Mutating a minibinder against the ribonuclease P protein component from Oceanospirillaceae

Target, the ribonuclease P protein component: MSGYSYPKQLRLLTGRDYNQVFSHSQFKVSGPLGVFIATPNSLSHPRLGFVIAKKKVKLAVDRNRIKRVMRDNYRLNQHKLPSVDIVFIARPGLGTKENLAITKFCNYAWHKLSEQHKKALKSDKHD

Starting binder, 65 residues: EEFLKLWEPSEGDIIPDAIRIRRLIREAIRFSDENGLSEKTADRLFYEFMDENGYDVDGYDEYMQ

Predicted structure:
């Protein structure tokens, strides 16, 4: 068992998984660190993926730190999220941000995604 | 297109990446489908293709180790 293993069922794993999000996203949370986009899935839990441009975060150590911090926060807070597939896209400057700033943005994003999902459900119930 | 409607003008620093990422993902899937690749091979291709095009995608390090 790897100490850094992220349960596969909680991750976007395939190109098709990523394609679903990039083709059908209904939800977005923007901030100074980056953007989360998301779409409802058919599962009983959320899934999280990352696409970090090397041009935006050049050092591999920074990219790995960011992913680790976000994965850990997500794993501990997944119960706050609906069943959505989520992708994070980095903005410039993310590599210099402290772990606390990253964690605060994640917490905000989970809340906003949940709000957006609830709003979409109420709108769809009319049909 | 619905994808383009997702973005705000204030996100001009990220929109070109979002568009390029979407195109690259579709290219990788199209190649895998056209060549009848197994799911395992298609998944490896996806990560390698994104990496070669400048994007660090979650799970790549795990796959390449």
């Amino acid at each position: 068992m790897s100490g850094y293993s992220y349960p596969k069922q909680l991750r976007l794993l395939t190109g098709r998984d990523y394609n679903q999000v990039f083709s059908h996203s209904q939800f977005k949370v923007s901030g100074p660190l980056g953007v989360f986009i998301a779409t409802p899935n058919s599962l009983s839990h959320p899934r999280l993926g990352f696409v970090i441009a090397k041009k935006k975060v050049k050092l591999a150590v920074d990219r790995n730190r960011i992913k680790r911090v976000m994965r850990d926060n997500y794993r501990l807070n997944q119960h706050k999220l609906p069943s959505v597939d989520i992708v994070f896209i980095a903005r410039p400057g993310l590599g210099t941000k402290e772990n606390l700033a990253i964690t605060k943005f994640c917490n905000y994003a989970w809340h906003k995604l949940s709000e957006q999902h609830k709003k979409a459900l109420k709108s769809d119930k009319h049909d | 297109e619905e994808f383009l409607k997702l973005w705000e003008p204030s996100e001009g620093d990220i929109i070109p990446d979002a568009i390029r990422i979407r195109r690259l993902i579709r290219e990788a899937i199209r190649f895998s489908d056209e060549n009848g690749l197994s799911e395992k091979t298609a998944d490896r291709l996806f990560y390698e293709f994104m990496d070669e095009n400048g994007y660090d995608v979650d799970g790549y390090d795990e796959y390449m180790q």

The site on the target combines a helix face (G15, Y18, N19, F22), hydrophobic strand residues (V35, I37, F50 to A53, I89) and many basic side chains, including K28, K54, K56 and K67. All structures and outcomes here are computed predictions, with no experiment behind them.

Each mutant is built on the template, meaning the best design so far. Target residues are labelled as such; all other residues, and all mutations, belong to the binder.

1. Think of F3M, R22F, G54Y and V57Y as a large downgrade to predicted binding. V57 sits against target Y18 and V51, whereas tyrosine keeps only the first. Backbone hydrogen bonds from R22 to target F22 and from D51 to target K54 also disappear. The binder's strand may be seated less well, though no single mutation can be blamed.

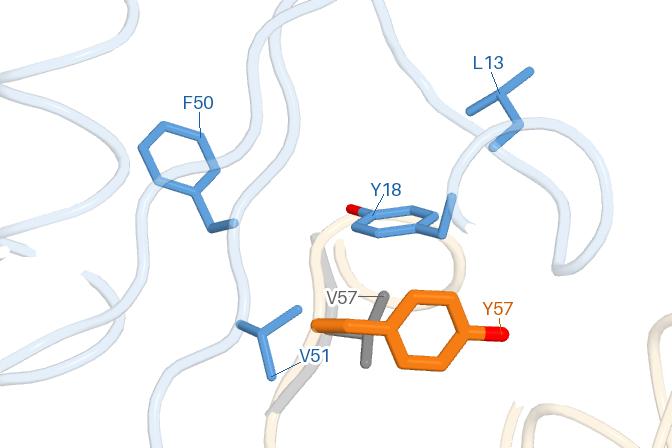
V57Y near target Y18, F50 and V51, with the old side chain gray, the new one orange and target residues blue. These views use one predicted model apiece and draw its polar contacts as dashes; only those that persist from model to model count as bonds in the text.

2. After I14V, D17S, I29T and F46W, the predicted affinity is lower. Three side chains on helix 2 shrink: V14 trades target I89 for target R91, S17 replaces a salt bridge to target K56 with a hydrogen bond, and T29 only grazes the target helix. W46 keeps the phenylalanine's partners, so helix 2 offers the more visible explanation.

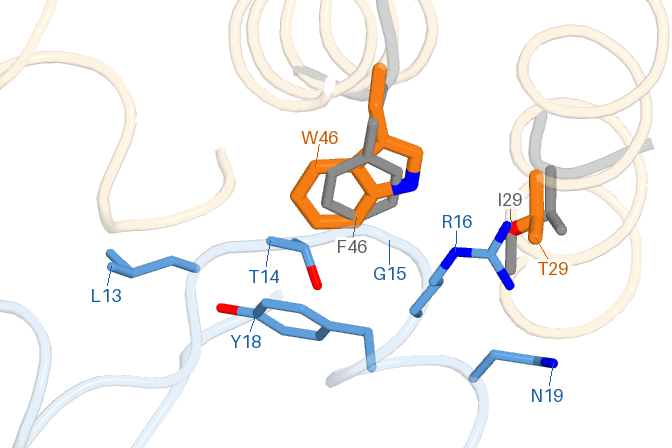
F46W and I29T beside target T14, G15, R16, Y18 and N19.

3. Binding-wise, the E11D, I29L, D43N, Y62Y-free wording aside, the mutant carrying E11D, I29L, D43N and E62Y is predicted to be improved. The loop residue D11 keeps target K28 and S30 and adds a salt bridge and a backbone hydrogen bond to target R91. N43 bonds to the backbone of target G15, and Y62 lies against target K8, R11 and L13, while D58 takes over the salt bridge to that arginine. L29 keeps the same partners. This becomes the template.

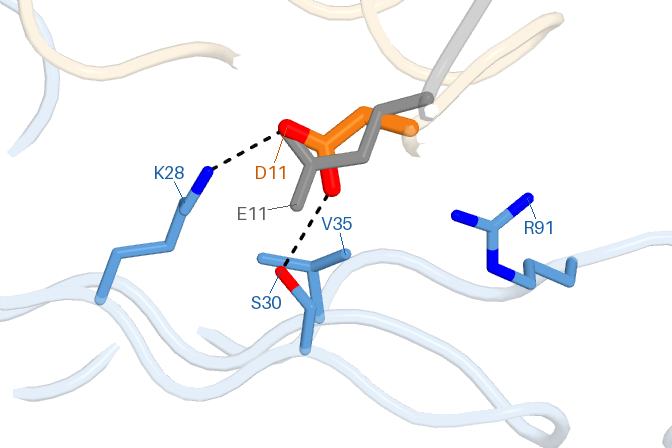
E11D among target K28, S30, V35 and R91.

4. There is reason to expect that D17E, L29I, D61E and Y62E make binding neither stronger nor weaker. E17 adds packing to its salt bridge with target K56, while position 62 loses most of its contact. I29 matches leucine's contacts, and position 61 stays off the target. Gains and losses may cancel; the template stays.

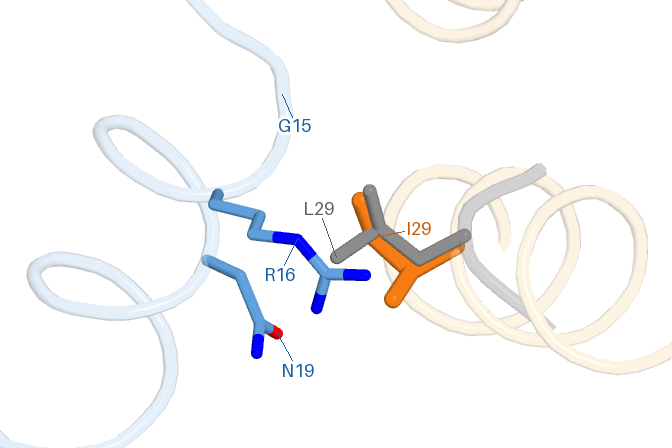
L29I facing target G15, R16 and N19.

5. Against the target, the L6I, E8D, I14M, E17-bearing (D17E) mutant is predicted to perform better than the template. I6 extends its packing to target S25 and Q26, and D8 forms a salt bridge with target K28, which E8 only brushes. M14 keeps isoleucine's partners and E17 again lies along target K56. These gains plausibly outweigh the lost bridge from D11 to target R91. All four mutations carry forward.

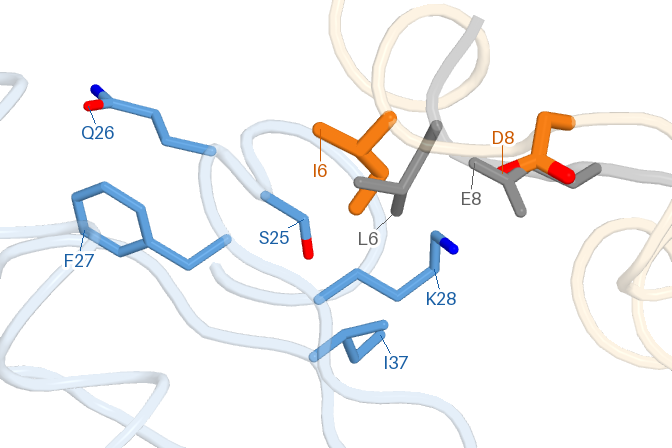
L6I and E8D near target S25, Q26, K28 and I37.

6. Think of D13E, L29A, D33Q and D58S as neutral for predicted binding. A29 gives up most of its packing, and the salt bridges to target R16 and R71 go. S58 keeps its backbone bonds and adds hydrogen bonds to target Y18 and the target F50 backbone. Either that compensates or the lost contacts matter little. The template is unchanged.

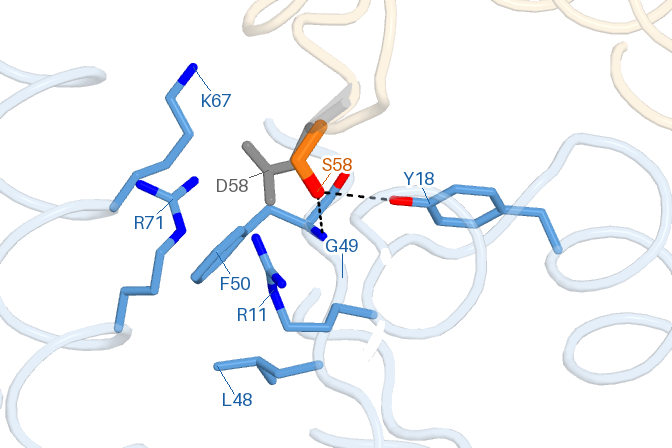
D58S with target Y18, F50, K67 and R71.

7. After L29E, F46W, G54W and Y63L, the modelled affinity is lower. W46 keeps its partners, W54 adds packing against target K54, and E29 touches only target N19. Nearby, V57 leaves target V51, and D51 and D58 each lose a backbone hydrogen bond. The added bulk may be shifting the strand region.

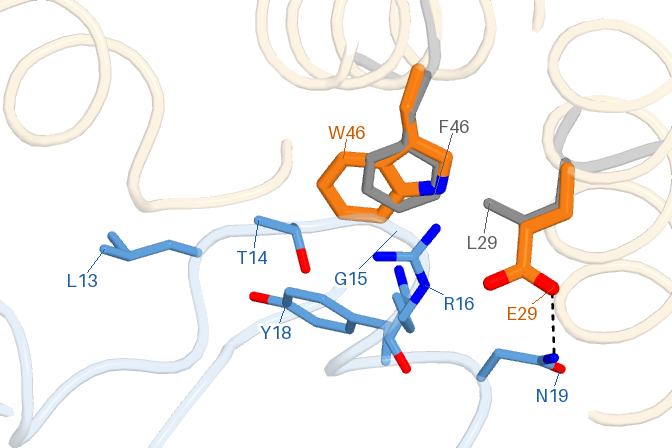
F46W and L29E along target T14, G15, Y18 and N19.

8. Binding-wise, the F3D, I21F, R22M, F46N mutant is severely impaired in the prediction. D3 no longer covers target F22, and N46 abandons the patch formed by target T14, G15 and Y18. The larger F21 reaches target Y18 as I25 loses it. Lost hydrophobic cover and crowding at the centre are both plausible causes.

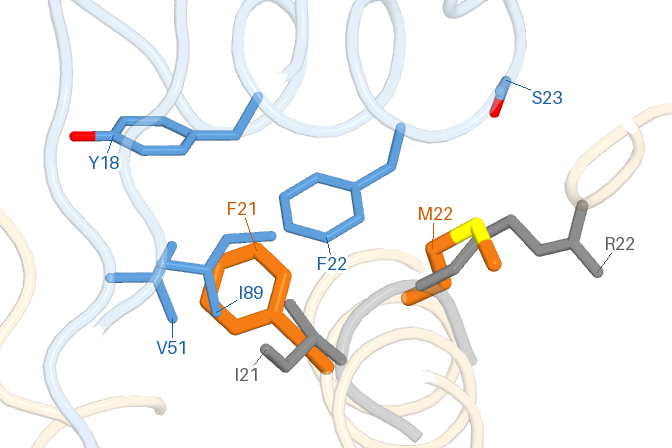
I21F and R22M near target Y18, F22 and V51.

9. There is reason to expect that E17W, L29H, F46H and Y55L make binding much weaker. W17 touches target K56 but cannot pair with its charge. Each histidine covers less of the target than the residue it replaces, and D51 loses its backbone bond to target K54. L55 retains target V51 and A53, so the visible damage lies elsewhere.

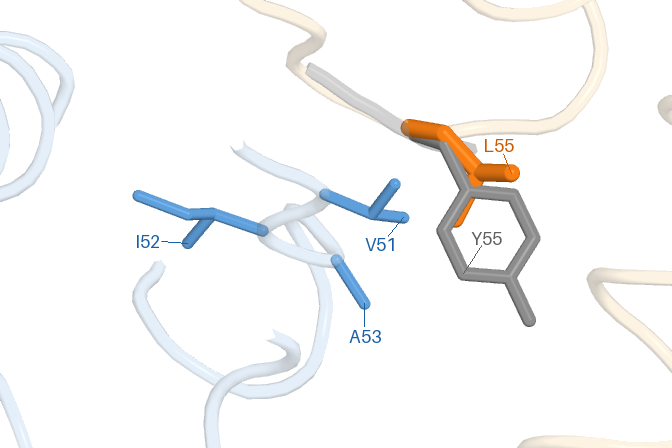
Y55L beside target V51, I52 and A53.

10. Against the target, the I6N, L29K, Y47L, Y62W mutant is predicted to perform on par with the template. N6 swaps some packing for a hydrogen bond to the target Q26 backbone. K29 brings a like charge near target R16, and L47 drops the bond to target L13. New backbone bonds from G59 and Y60 may offset this. Nothing carries forward.

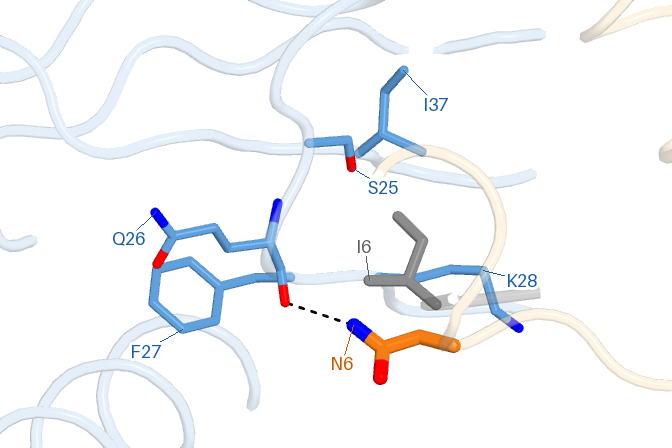
I6N next to target Q26, K28 and I37.

11. After F3I, M14Y, E17Q and L29K, the computed affinity is lower. I3 hardly reaches target F22, Y14 loses target R91, and the neutral Q17 cannot keep the salt bridge to target K56. D13 picks up that lysine, apparently without making up for looser packing at several points.

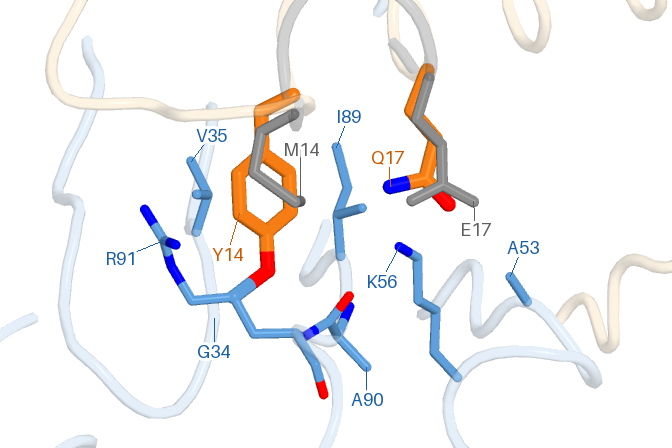
M14Y and E17Q among target V35, K56, I89 and R91.

12. Binding-wise, expect the E2Q, I21W, L29E, G54Q mutant to be greatly impaired. The contacts explain this poorly: W21 still meets target F22 and V51, and E29 gains a salt bridge to target R16. Hydrogen bonds from R26 and D51 do vanish, which could mean that the large indole pushes the surfaces apart.

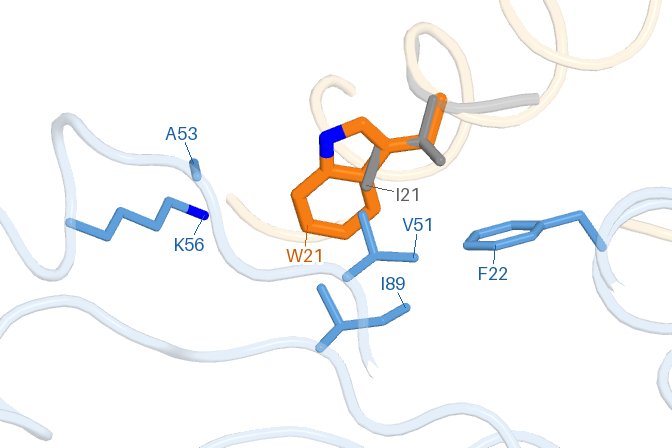
I21W near target F22, V51 and I89.

13. There is reason to expect that W7L, E17N, D33Q and Y62E make binding weaker. W7 spans target K28, V35 and I37, whereas leucine just brushes the lysine. The two amides also remove salt bridges to target K56 and R16. D33Q and Y62E each appear in a neutral mutant, which points toward positions 7 and 17.

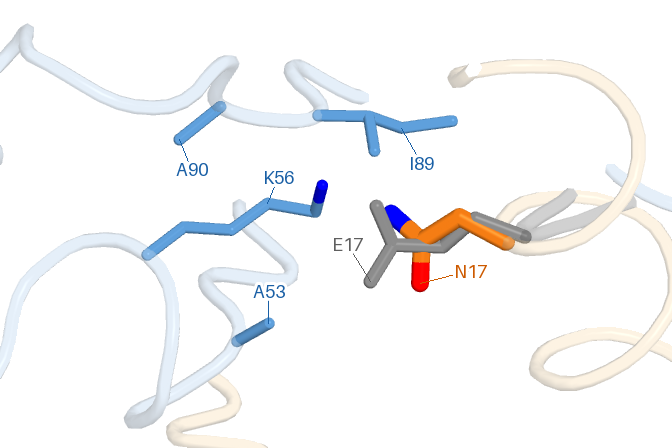
E17N with target A53, K56, I89 and A90.

14. Against the target, the D8N, D11K, L29F, F46R mutant is predicted to perform far worse than the template. Both carboxylates around target K28 are gone, and I6 loses its hold there too. R46 barely reaches the patch that phenylalanine covers. Adding positive charge against such a basic surface probably compounds the losses.

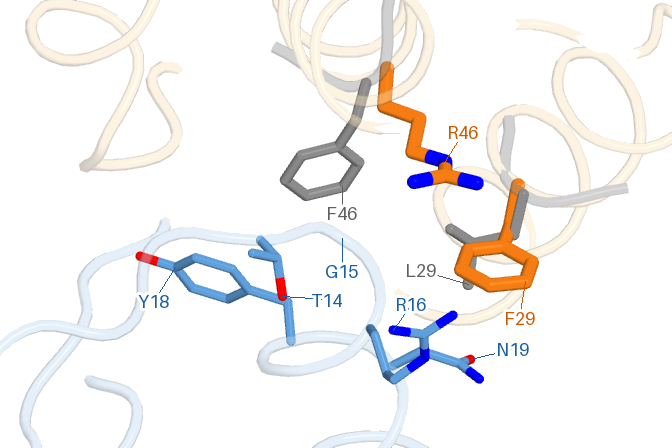
L29F and F46R beside target T14, G15, R16 and Y18.

15. Think of F46V, G54E, V57W and D58V as a neutral set for modelled binding. V46 largely vacates target G15 and Y18, but W57 now covers both, so one aromatic may be standing in for another. V58 loses the backbone pairing with target F50 and the bridge to target R71 at no evident net cost. The template stays.

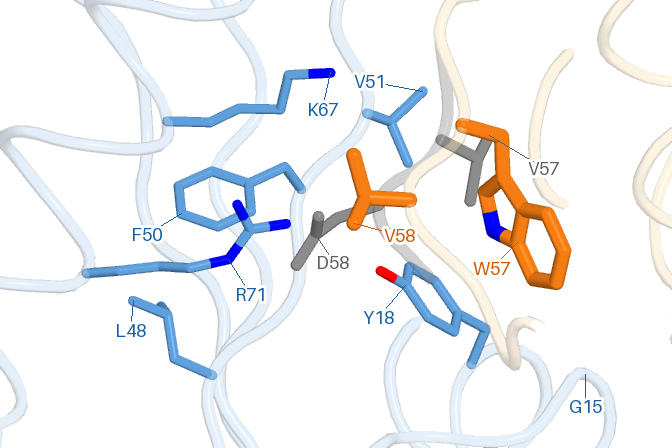
D58V and V57W near target G15, Y18, F50 and K67.

16. After M14Q, L29I, D51N and D56P, the expected affinity is lower. Proline has no backbone NH, and position 56 loses its strand pairing with target I52 along with salt bridges to target R63 and K67. The polar Q14 leaves target V35 and I89, and N51 reduces a salt bridge to a hydrogen bond. Positions 14 and 56 seem the likeliest causes.

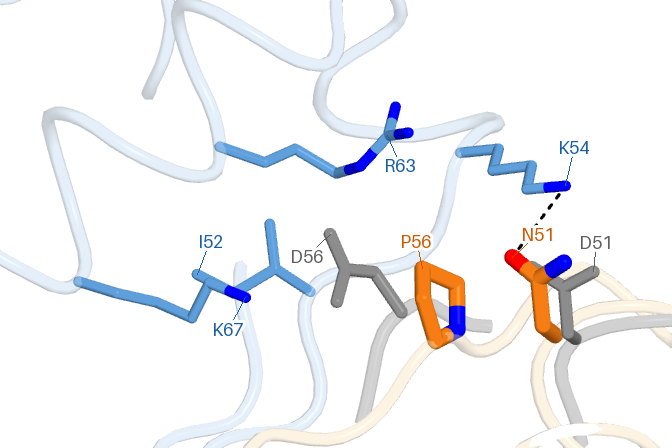
D56P and D51N with target I52, K54, R63 and K67.

17. Binding-wise, the E2W, E17A, I21K, L29S mutant is predicted to be badly impaired. No reliable bound structure emerges, so there are no new contacts to read. Judging from the template, K21 would put a charge against the hydrophobic target F22 and V51, and A17 would leave target K56 without its partner.

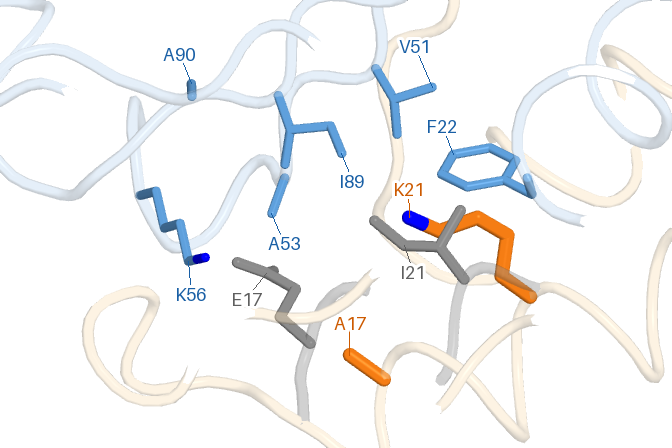
I21K and E17A with target F22, V51 and K56.

18. There is reason to expect that S10H, D13N, I21W and D56S make binding far weaker. Positions 10 and 13 have little contact to lose. S56 keeps the pairing with target I52 but gives up its salt bridges. W21 extends to target I89 while F3 comes off target F22, again suggesting too much bulk at position 21.

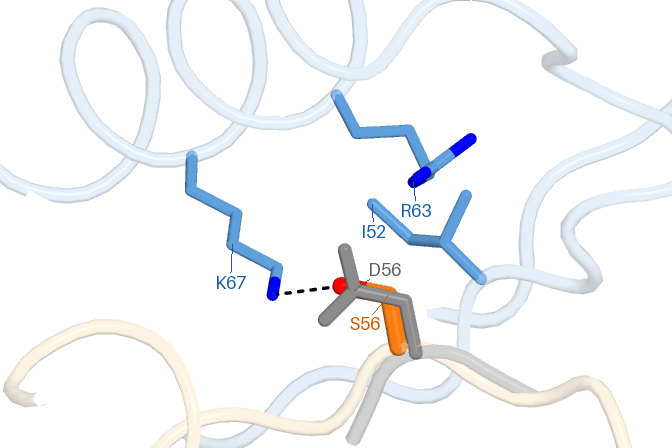
D56S facing target I52, R63 and K67.

19. Against the target, the R22K, L29M, D51V, D56H mutant is computed to perform about as well as the template. K22 and M29 keep their predecessors' partners, while V51 mostly lets go of target K54. H56 loses the salt bridges but still pairs with target I52 and hydrogen-bonds to target K67, suggesting that the charge here is dispensable. The template is kept.

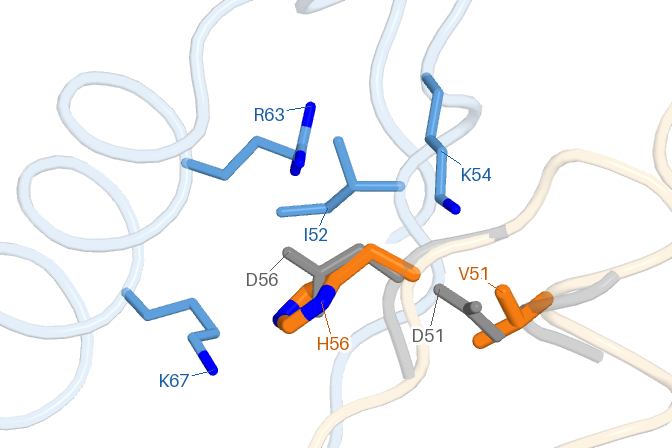
D56H and D51V near target I52, K54, R63 and K67.

The best design overall is mutant 5, which carries L6I, E8D, E11D, I14M, D17E, I29L, D43N and E62Y: EEFLKIWDPSDGDMIPEAIRIRRLIREALRFSDENGLSEKTANRLFYEFMDENGYDVDGYDYYMQ

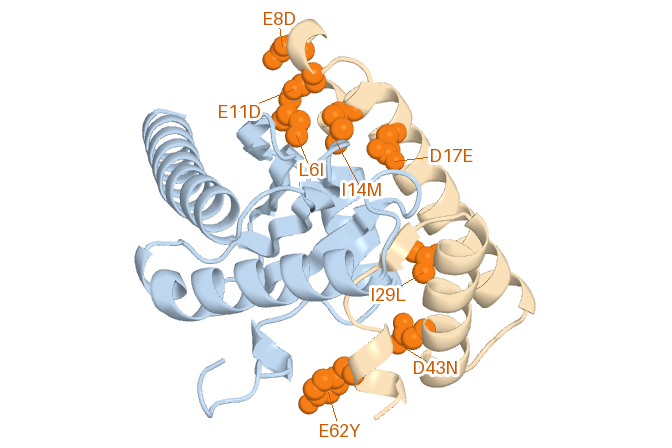
The final complex, with the target pale blue, the binder pale orange and side chains that differ from the start as orange spheres.

Since every mutation comes in a group, the preferences at individual positions are inferences. The predictions favor a hydrophobic centre: F3, I21 and I25 around target F22, W7 and methionine or isoleucine at 14 over target V35, and an aromatic on target G15 and Y18, supplied by F46 or perhaps W57. Around it, they favor acids at 8 and 11 for target K28 and at 17 for target K56, with I6 along the target strand and backbone pairing from position 56 to target I52.

Positions 29, 33, 51 and 58 look more forgiving. The changes to avoid are an aromatic or lysine at 21, proline at 56, a polar side chain at 46, a positive charge facing target K28, and loss of the acid at 17.